A leucine near the start of a helix sits at the centre of this site on a chemotaxis protein from Enterobacteriaceae. Phenylalanines and an alanine extend it into a hydrophobic patch, bordered by polar and charged residues. The binder is an antibody Fv. None of its variants has been made or assayed, so all structures and outcomes here are predictions.

Target sequence: MEFGTWIKKRIAGEEVTLGVPREKQNLNGLILEEAIAFHIAWRERWLTALRENKGHEFDVTQVSSDAVCQVGKWIYNEGATLANHPEYEHFRILHAKFHQCAGKIVALHQKGHFLDAFAAVSNDLMPLSEEVGLSLGALLEASQR

Starting design: VH: QVQLQESGPGLVKPSETLSLTCTVSGFSISKLPSHWVRQAPGKGLEWLGVIFSKGTTFYNTPFTSRLTISVDTSKNQFSLKLSSVTAADTAVYYCARSDKRGILHWGQGTLVTVSS VL: EIVLTQSPDFQSVTPKEKVTITCRASQSVVDGLHWYQQKPDQSPKLLIKHADELVSGIPSRFSGSGSGTDFTLTINSLEAEDAATYYCQQDYTRSLTFGQGTKLEIK

Predicted starting complex, target first:
């Protein structure tokens, strides 16, 4: 299965296997399938909490930060040696936008704007989540040239 | 301009499934949350549930076991199915769409009577 | 579930007078409280959103106030066309609820 097709299905919640050996999806210690899984797990943890009306348990500043999640830590450590690739900066920016979007959604939920929060999940967050995944796949491909 | 139109049978027998469709024109259903609200004759408004464009639903607690809301973005429609109906489910049923700040667009409503 | 209790249930009012309707929530909804007007045989119409934001096209005689648990809809100079049933509604939680309604009639 192509990276792009697999990423789109996986981000949307489908349980599909990429079928690529681990060494061919390694990006300076970050394995593509594992990175996508971490991204989805992070996304779903706070979304599940919002559905349970637990938005007050999250700090908007922490959710908005692109440096705290596992992928974010890689970006500013092991991943930084890939900064000579334009795809690195593109991925970093999309990942940061994703976290900023998540922070805005948490803030909306905390203000009692429940419908606006979940409309933004559908209209803004999920497309950004897909772009984050696709940009990571593009960086992996660029790193192997 | 946004228009919503409810359609479906006006008479449903007890224990059967009430099925309604809302057709939206003038705006894409894929952008805004879609709601079902009902009103028994002479009574107040009762929110049934909402569906978001990606299929996430939230239902009013009494209806969680009987209610299904679905969306068909290719037809610009969303639907309601309410199973195991009784006379207490007799009501005018409204489809509605919210924007960022409240339920702004309402259909004209359709009366569904549950009777043998 | 958040219960919204309106007061009064019914009021007969004279044109030009000020009318006040209250809505009390069983727990705080912050400002996630909205007001609707429903005239006989018509669909509901959104008047006020987020406690105090007047919807475009709604006459300025309508206003809303409050936050948390106690909310008020005010009609400053009642017109005959304002005879209707008024509902508050909260969307702070995933289970949206309406108040029981307040019916206004003209004397």
């Amino acid at each position: 299965m192509e990276f792009g097709t697999w990423i789109k299905k996986r981000i949307a919640g489908e349980e599909v296997t990429l079928g690529v050996p681990r060494e061919k999806q390694n990006l300076n210690g970050l394995i593509l399938e594992e990175a996508i899984a971490f991204h989805i797990a992070w996304r779903e943890r706070w979304l599940t909490a919002l559905r349970e009306n637990k938005g007050h348990e999250f700090d908007v500043t922490q959710v908005s930060s692109d440096a705290v999640c596992q992928v974010g830590k890689w970006i500013y450590n092991e991943g930084a040696t890939l900064a000579n690739h334009p795809e690195y900066e593109h991925f970093r920016i999309l990942h940061a936008k994703f976290h900023q979007c998540a922070g805005k959604i948490v803030a909306l939920h905390q203000k009692g704007h429940f419908l606006d929060a979940f409309a933004a999940v559908s209209n803004d967050l999920m497309p950004l989540s897909e772009e984050v995944g696709l940009s990571l796949g593009a960086l992996l491909e660029a790193s192997q040239r | 301009q946004v228009q919503l139109q409810e359609s479906g049978p006006g008479l449903v027998k007890p224990s059967e499934t009430l099925s309604l469709t809302c057709t939206v024109s003038g705006f894409s259903i894929s952008k805004l949350p879609s709601h079902w609200v009902r009103q028994a004759p002479g009574k107040g408004l009762e929110w049934l549930g909402v569906i978001f464009s990606k299929g996430t639903t939230f239902y009013n607690t009494p209806f969680t076991s009987r209610l299904t809301i679905s969306v068909d973005t290719s037809k610009n429609q969303f639907s309601l199915k309410l199973s195991s109906v009784t006379a207490a489910d007799t009501a005018v049923y409204y489809c509605a769409r919210s924007d960022k700040r409240g339920i702004l667009h309402w259909g004209q409503g359709t009366l569904v009577t549950v009777s043998s | 579930e958040i219960v919204l209790t309106q007061s009064p249930d019914f009021q007969s009012v004279t044109p030009k007078e000020k009318v006040t309707i209250t809505c009390r929530a069983s727990q705080s909804v912050v400002d996630g409280l909205h007001w609707y007007q429903q005239k006989p045989d018509q669909s509901p119409k959104l008047l006020i959103k987020h406690a105090d934001e007047l919807v475009s096209g709604i006459p300025s005689r309508f206003s809303g106030s409050g936050s948390g648990t106690d909310f008020t809809l005010t009609i400053n100079s009642l017109e005959a066309e304002d005879a209707a049933t008024y509902y508050c509604q909260q969307d702070y939680t995933r289970s949206l609820t309406f108040g029981q309604g307040t019916k206004l009639e003209i004397k």

The prefixes H: and L: mark the binder's heavy and light chains, and target residues have no prefix. Numbering runs sequentially along each chain. At the outset, H:H35, L:D91 and L:L96 surround the central leucine, L115, while H:F52 and H:F58 cover the neighbouring patch. Each step makes substitutions in the incumbent, the best design so far, and is compared with it.

What does H:S53T + H:S98L do?

Result: The variant ranks lower. H:S53 originally grazes S122 and N123, and H:S98 grazes L115. Larger side chains may crowd these spots, but the variant cannot be placed reliably on the target, so its contacts are unknown.

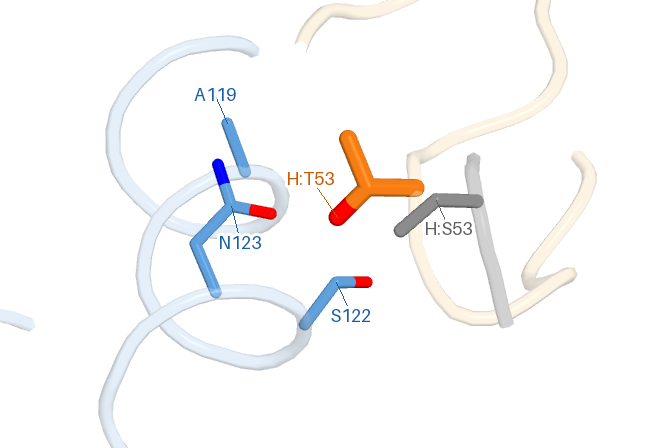
H:S53T is overlaid on the earlier pose near A119, S122 and N123, with the old side chain gray, the new one orange and target residues blue. These views use one predicted model apiece and draw its polar contacts as dashes; only those that persist from model to model count as bonds in the text.

How does H:F52T + L:R94M fare?

Result: Predicted affinity decreases. In the incumbent, H:F52 rests against F118 and A119, while L:R94 lies against F114 and hydrogen-bonds to the R51 backbone. Removing either the ring or the hydrogen-bond donor could be costly, though the new pose is too uncertain to tell.

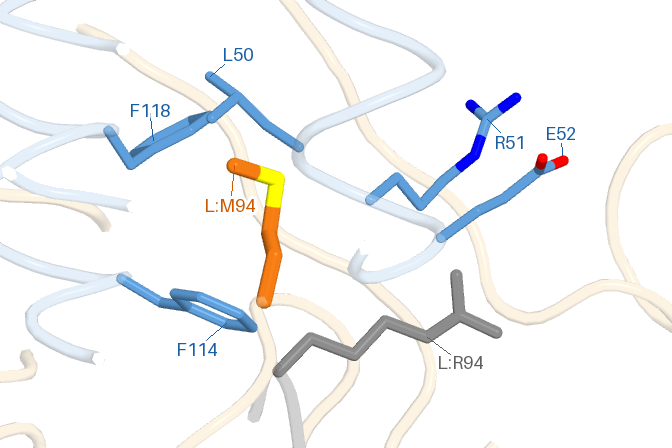
L:R94M is shown with R51, F114 and F118.

What follows from H:F52M + H:S98A + L:L96F?

Result: This design scores below the incumbent. The original residues face L115, F118 and A119, and no dependable pose emerges for their replacements. All the new side chains are nonpolar, which suggests that the patch needs a matching shape as well as hydrophobicity.

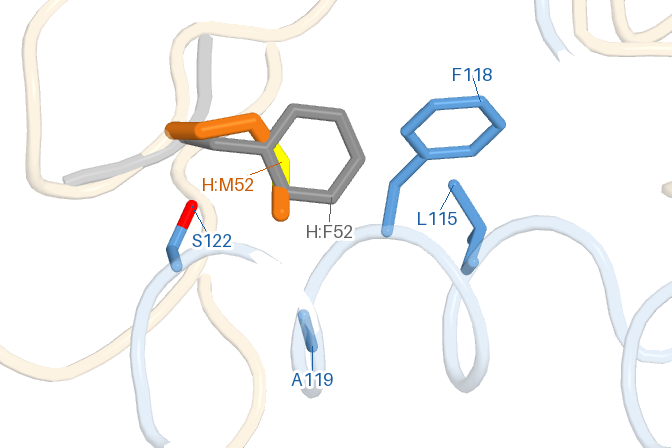
H:F52M is overlaid on the earlier pose beside L115, F118 and A119.

What happens when L:R94E reverses a charge?

Result: The modelled interaction gets weaker. Glutamate cannot donate arginine's hydrogen bond to the R51 backbone, and its negative charge may sit poorly beside the F114 ring. This is only an inference, since the variant has no trustworthy pose.

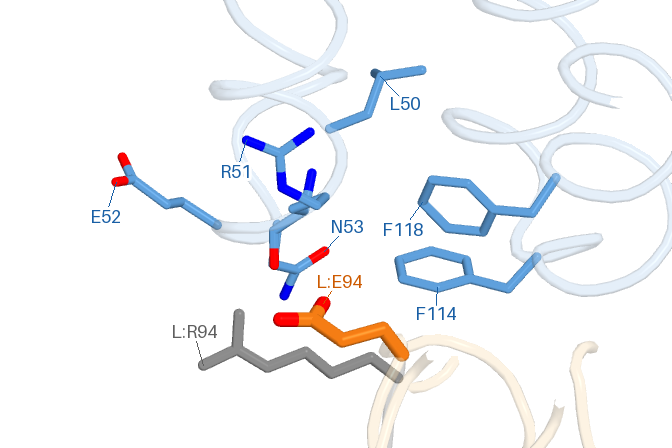
L:R94E is shown near R51, E52, N53 and F114.

What comes of lengthening an acidic side chain with L:D91E?

Result: Predicted affinity increases greatly, and the variant becomes the incumbent. The aspartate in this CDR-L3 position simply lies against L115. Glutamate contacts H113 as well and hydrogen-bonds to the backbone of F114 and L115.

The first turn of a helix exposes backbone NH groups that suit a carboxylate, and the extra methylene probably brings them within reach. The gain comes even though L:R94 loses its bond to R51.

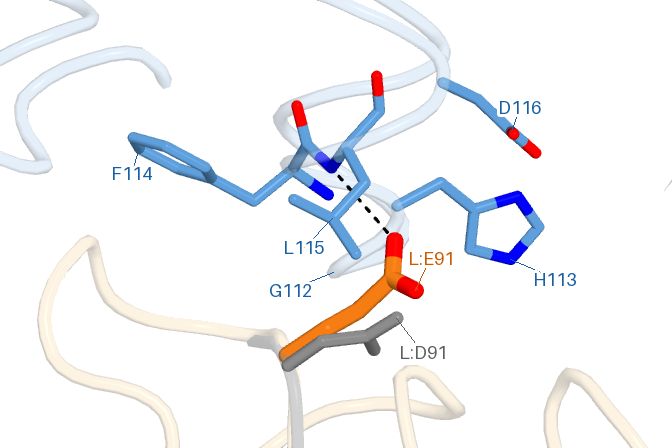
L:D91E is shown with H113, F114, L115 and D116.

How does an aromatic ring in CDR-L1, L:V29Y, affect the ranking?

Result: It ranks lower. Valine brushes K111 and G112, whereas tyrosine makes no lasting contact with the target. Elsewhere H:K100 meets D116, but L:T93 leaves N53. The ring may disturb the loop while offering the target nothing.

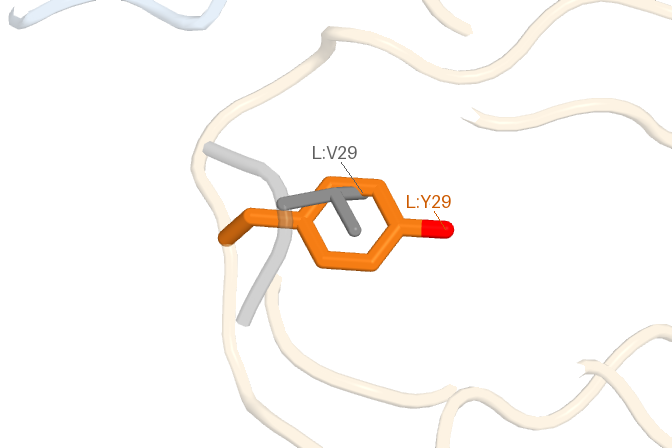
L:V29Y is shown with no target residue close enough to draw.

Where does L:H50Y + L:Y92W land?

Result: The pair scores below the incumbent. L:Y50 keeps the contact with H113 and adds a hydrogen bond to D116, and L:W92 spreads from G112 onto Q110 and K111. These contacts do not explain the decline, a reminder that touching more of the target need not help.

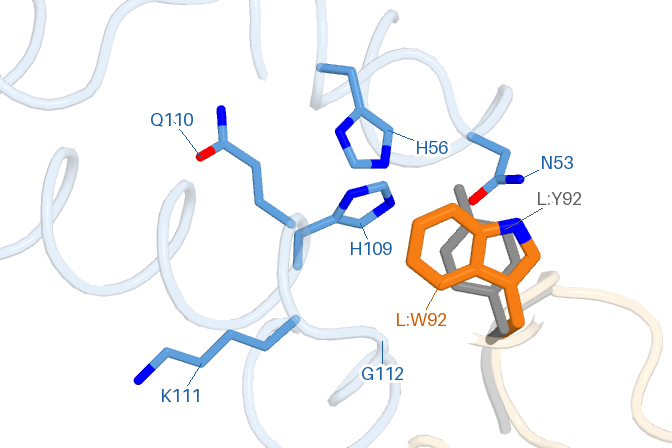
L:Y92W is shown beside Q110, K111 and G112.

What is the effect of L:R94S?

Result: The modelled interaction gets stronger, and the substitution is kept. By this stage arginine only leans on F114. Serine preserves that contact, and its backbone forms a hydrogen bond to N53. A small side chain plausibly lets CDR-L3 settle closer to this target loop.

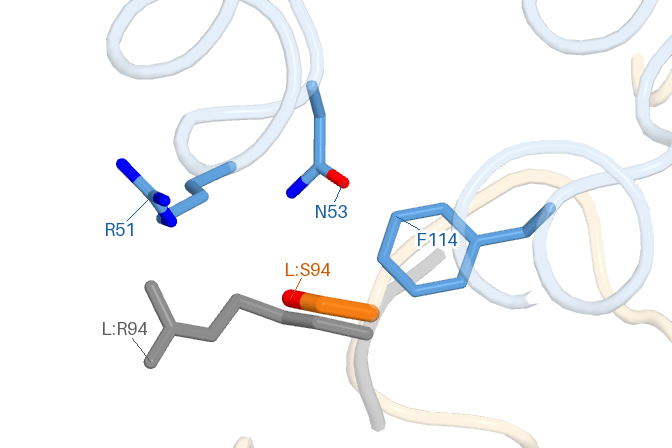
L:R94S is shown with R51, N53 and F114.

How does L:V29W compare with the incumbent?

Result: Predicted affinity decreases sharply. Valine's light touch on K111 and G112 gives way to a marginal contact with K111 alone. Taken with the tyrosine variant, this suggests that the position supports the loop's shape and has little room for a ring.

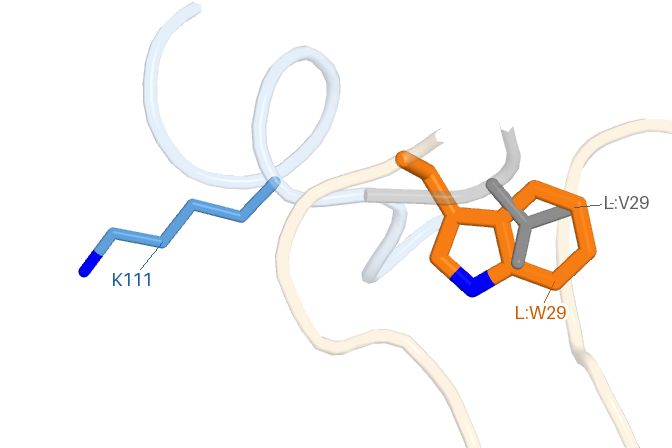
L:V29W is shown near K111.

What does H:I29N + H:R101G change?

Result: The variant ranks higher, and both substitutions carry forward. Neither original residue holds a steady contact with the target, nor does H:N29. The backbone of H:G101, however, hydrogen-bonds to D116, and H:S53 gains a hydrogen bond to N123. Glycine's flexibility may let CDR-H3 turn toward the helix, although neither substitution is tested alone.

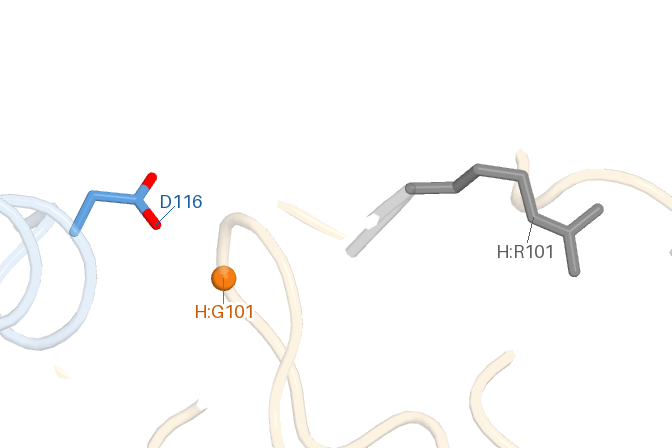
H:R101G is shown near D116, with the old binder overlaid on the new pose.

What happens with H:H35W + L:H50S + L:T93Q?

Result: It scores far below the incumbent. H:W35 still meets L115 and L:Q93 still meets N53, but L:S50 scarcely reaches H113, against which histidine rests. H:P33 gains contact with A119, while L:E91 ends up near the similarly charged D116. Lost packing, repulsion or crowding around L115 could each contribute.

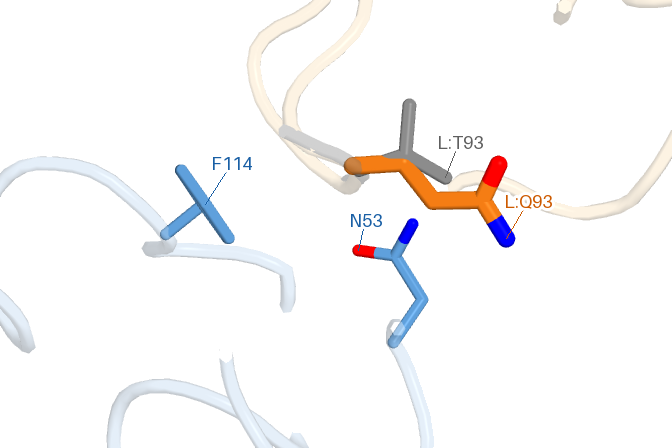
L:T93Q is shown with N53 and F114.

How does the light chain respond to L:G32L + L:H50S + L:Y92Q?

Result: The modelled interaction gets much weaker. Where glycine skims K111 and G112, L:L32 presses on H113. L:S50 loses H113, and L:Q92 only brushes K111 and G112, loosening tyrosine's contact with the latter.

Although L:L96 gains F114, L:V30 leaves K111, and the hydrogen bonds from L:D31 to H113 and from H:G101 to D116 disappear. Such scattered losses suggest that the binder sits differently on the target.

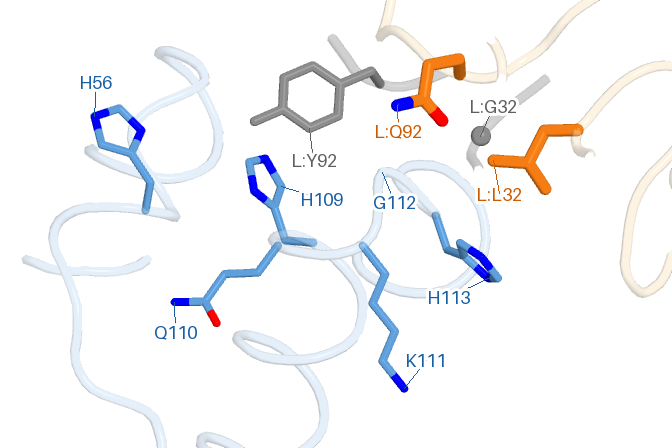
L:Y92Q and L:G32L are shown around K111, G112 and H113.

What comes of H:K31I + L:E91D?

Result: Predicted affinity decreases. H:I31 keeps lysine's packing and backbone hydrogen bond with N123. L:D91 retains only the L115 contact, giving up H113 and the bonds to the helix backbone. L:T93 and L:S94 also let go of N53, while H:P33 gains A119 and H:V50 gains L115. Given the earlier effect of L:D91E alone, the shortened acid is the likelier cause.

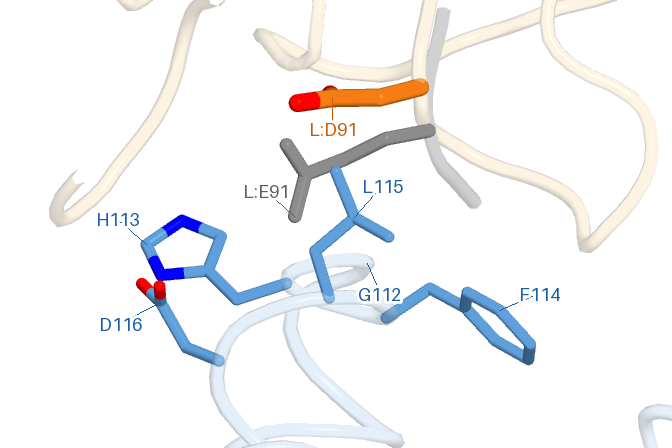
L:E91D is shown with H113, F114, L115 and D116.

Where does H:K54L + L:V30E + L:T93S rank?

Result: It scores above the incumbent and takes its place. H:L54 keeps lysine's contact with S122 and reaches M126, a natural partner for a nonpolar side chain. L:E30 lies against K111 as valine does, now with a complementary charge, though no salt bridge is modelled. L:S93 trades threonine's packing on N53 for glancing contact with N53 and F114. The individual contributions cannot be separated.

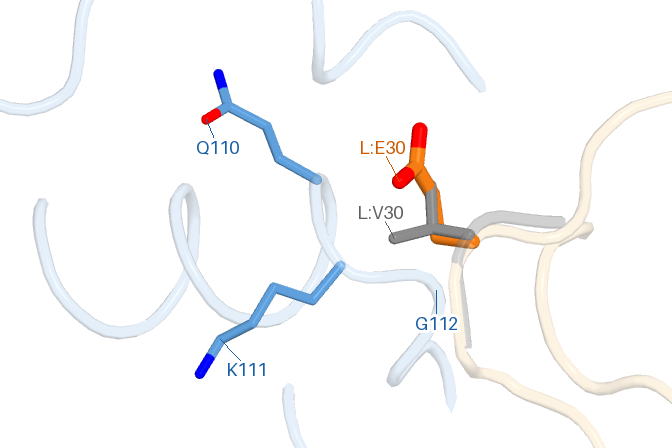
L:V30E is shown beside Q110, K111 and G112.

What does H:F52Y + L:E30I do?

Result: The design ranks far lower. H:F52 contacts L115, F118 and A119, whereas tyrosine loses L115. L:I30 stays against K111 but lacks the opposite charge. Meanwhile L:S94 loses its hydrogen bonds to N53, and L:E91 comes close to D116. A hydroxyl in the hydrophobic centre may displace the binder, but the lost charge could matter too.

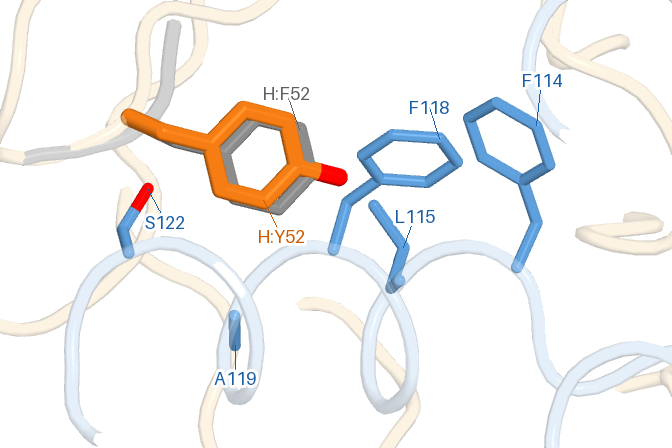
H:F52Y is shown with L115, F118, A119 and S122.

How does H:L54N + H:F58W + L:S94Y fare?

Result: The modelled interaction gets weaker. H:N54 adds a backbone hydrogen bond to S122 but loses M126. H:W58 keeps F114 and F118 and exchanges R51 for L115. L:Y94 gives up serine's bonds to N53, bonds instead to H109 and the backbone of target L50, and lies against R51, F114 and F118.

Elsewhere H:S53 bonds to S122 and L:Y92 meets F114, but the bond between the backbones of L:E91 and F114 is lost. The new contacts apparently fail to repay what the substitutions displace.

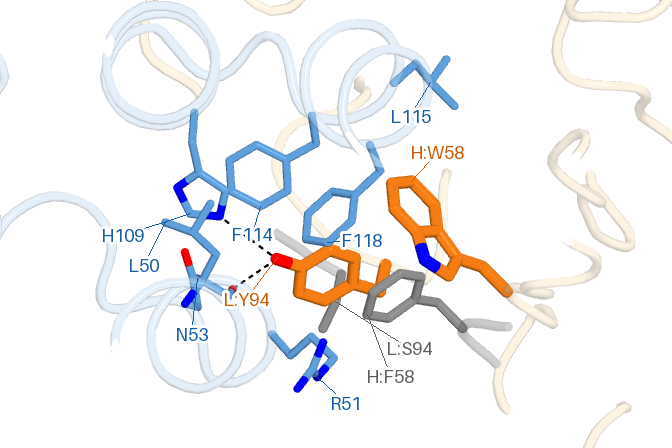
L:S94Y and H:F58W are shown among R51, N53, H109, F114 and F118.

The best design overall carries H:I29N + H:K54L + H:R101G + L:V30E + L:D91E + L:T93S + L:R94S. It ranks far higher than the start, and its interface is predicted with confidence.

Final design: VH: QVQLQESGPGLVKPSETLSLTCTVSGFSNSKLPSHWVRQAPGKGLEWLGVIFSLGTTFYNTPFTSRLTISVDTSKNQFSLKLSSVTAADTAVYYCARSDKGGILHWGQGTLVTVSS VL: EIVLTQSPDFQSVTPKEKVTITCRASQSVEDGLHWYQQKPDQSPKLLIKHADELVSGIPSRFSGSGSGTDFTLTINSLEAEDAATYYCQQEYSSSLTFGQGTKLEIK

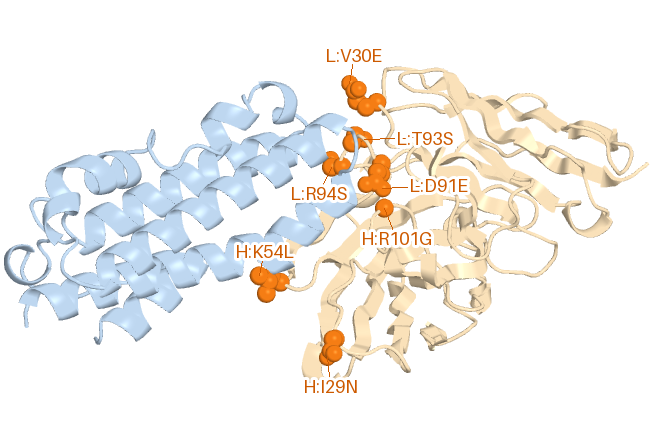
The whole final complex is shown with the target pale blue, the binder pale orange and the side chains that differ from the start as orange spheres.

The predictions favor, most clearly, a glutamate at L:91, long enough to bond to the backbone of F114 and L115. Around it they favor a closely fitted core, with H:H35 and L:L96 against L115 and phenylalanines at H:52 and H:58 covering the hydrophobic patch. A small serine at L:94 engages N53, while L:D31, L:H50 and L:Y92 hold the loop containing G112 and H113.

At the rim, H:K31 and H:S53 supply hydrogen bonds to N123. The favored design also has glycine at H:101 beside D116, leucine at H:54 beside M126 and an acid at L:30 beside K111, though the evidence for these comes only from combined substitutions.

The predictions disfavor aromatic rings at L:29, glutamate at L:94 and the shorter aspartate at L:91. Every combination that replaces H:F52 or L:H50 also ranks lower, as do those that bring L:E91 close to D116. Against this target, a side chain's reach and fit appear to matter more than its bulk.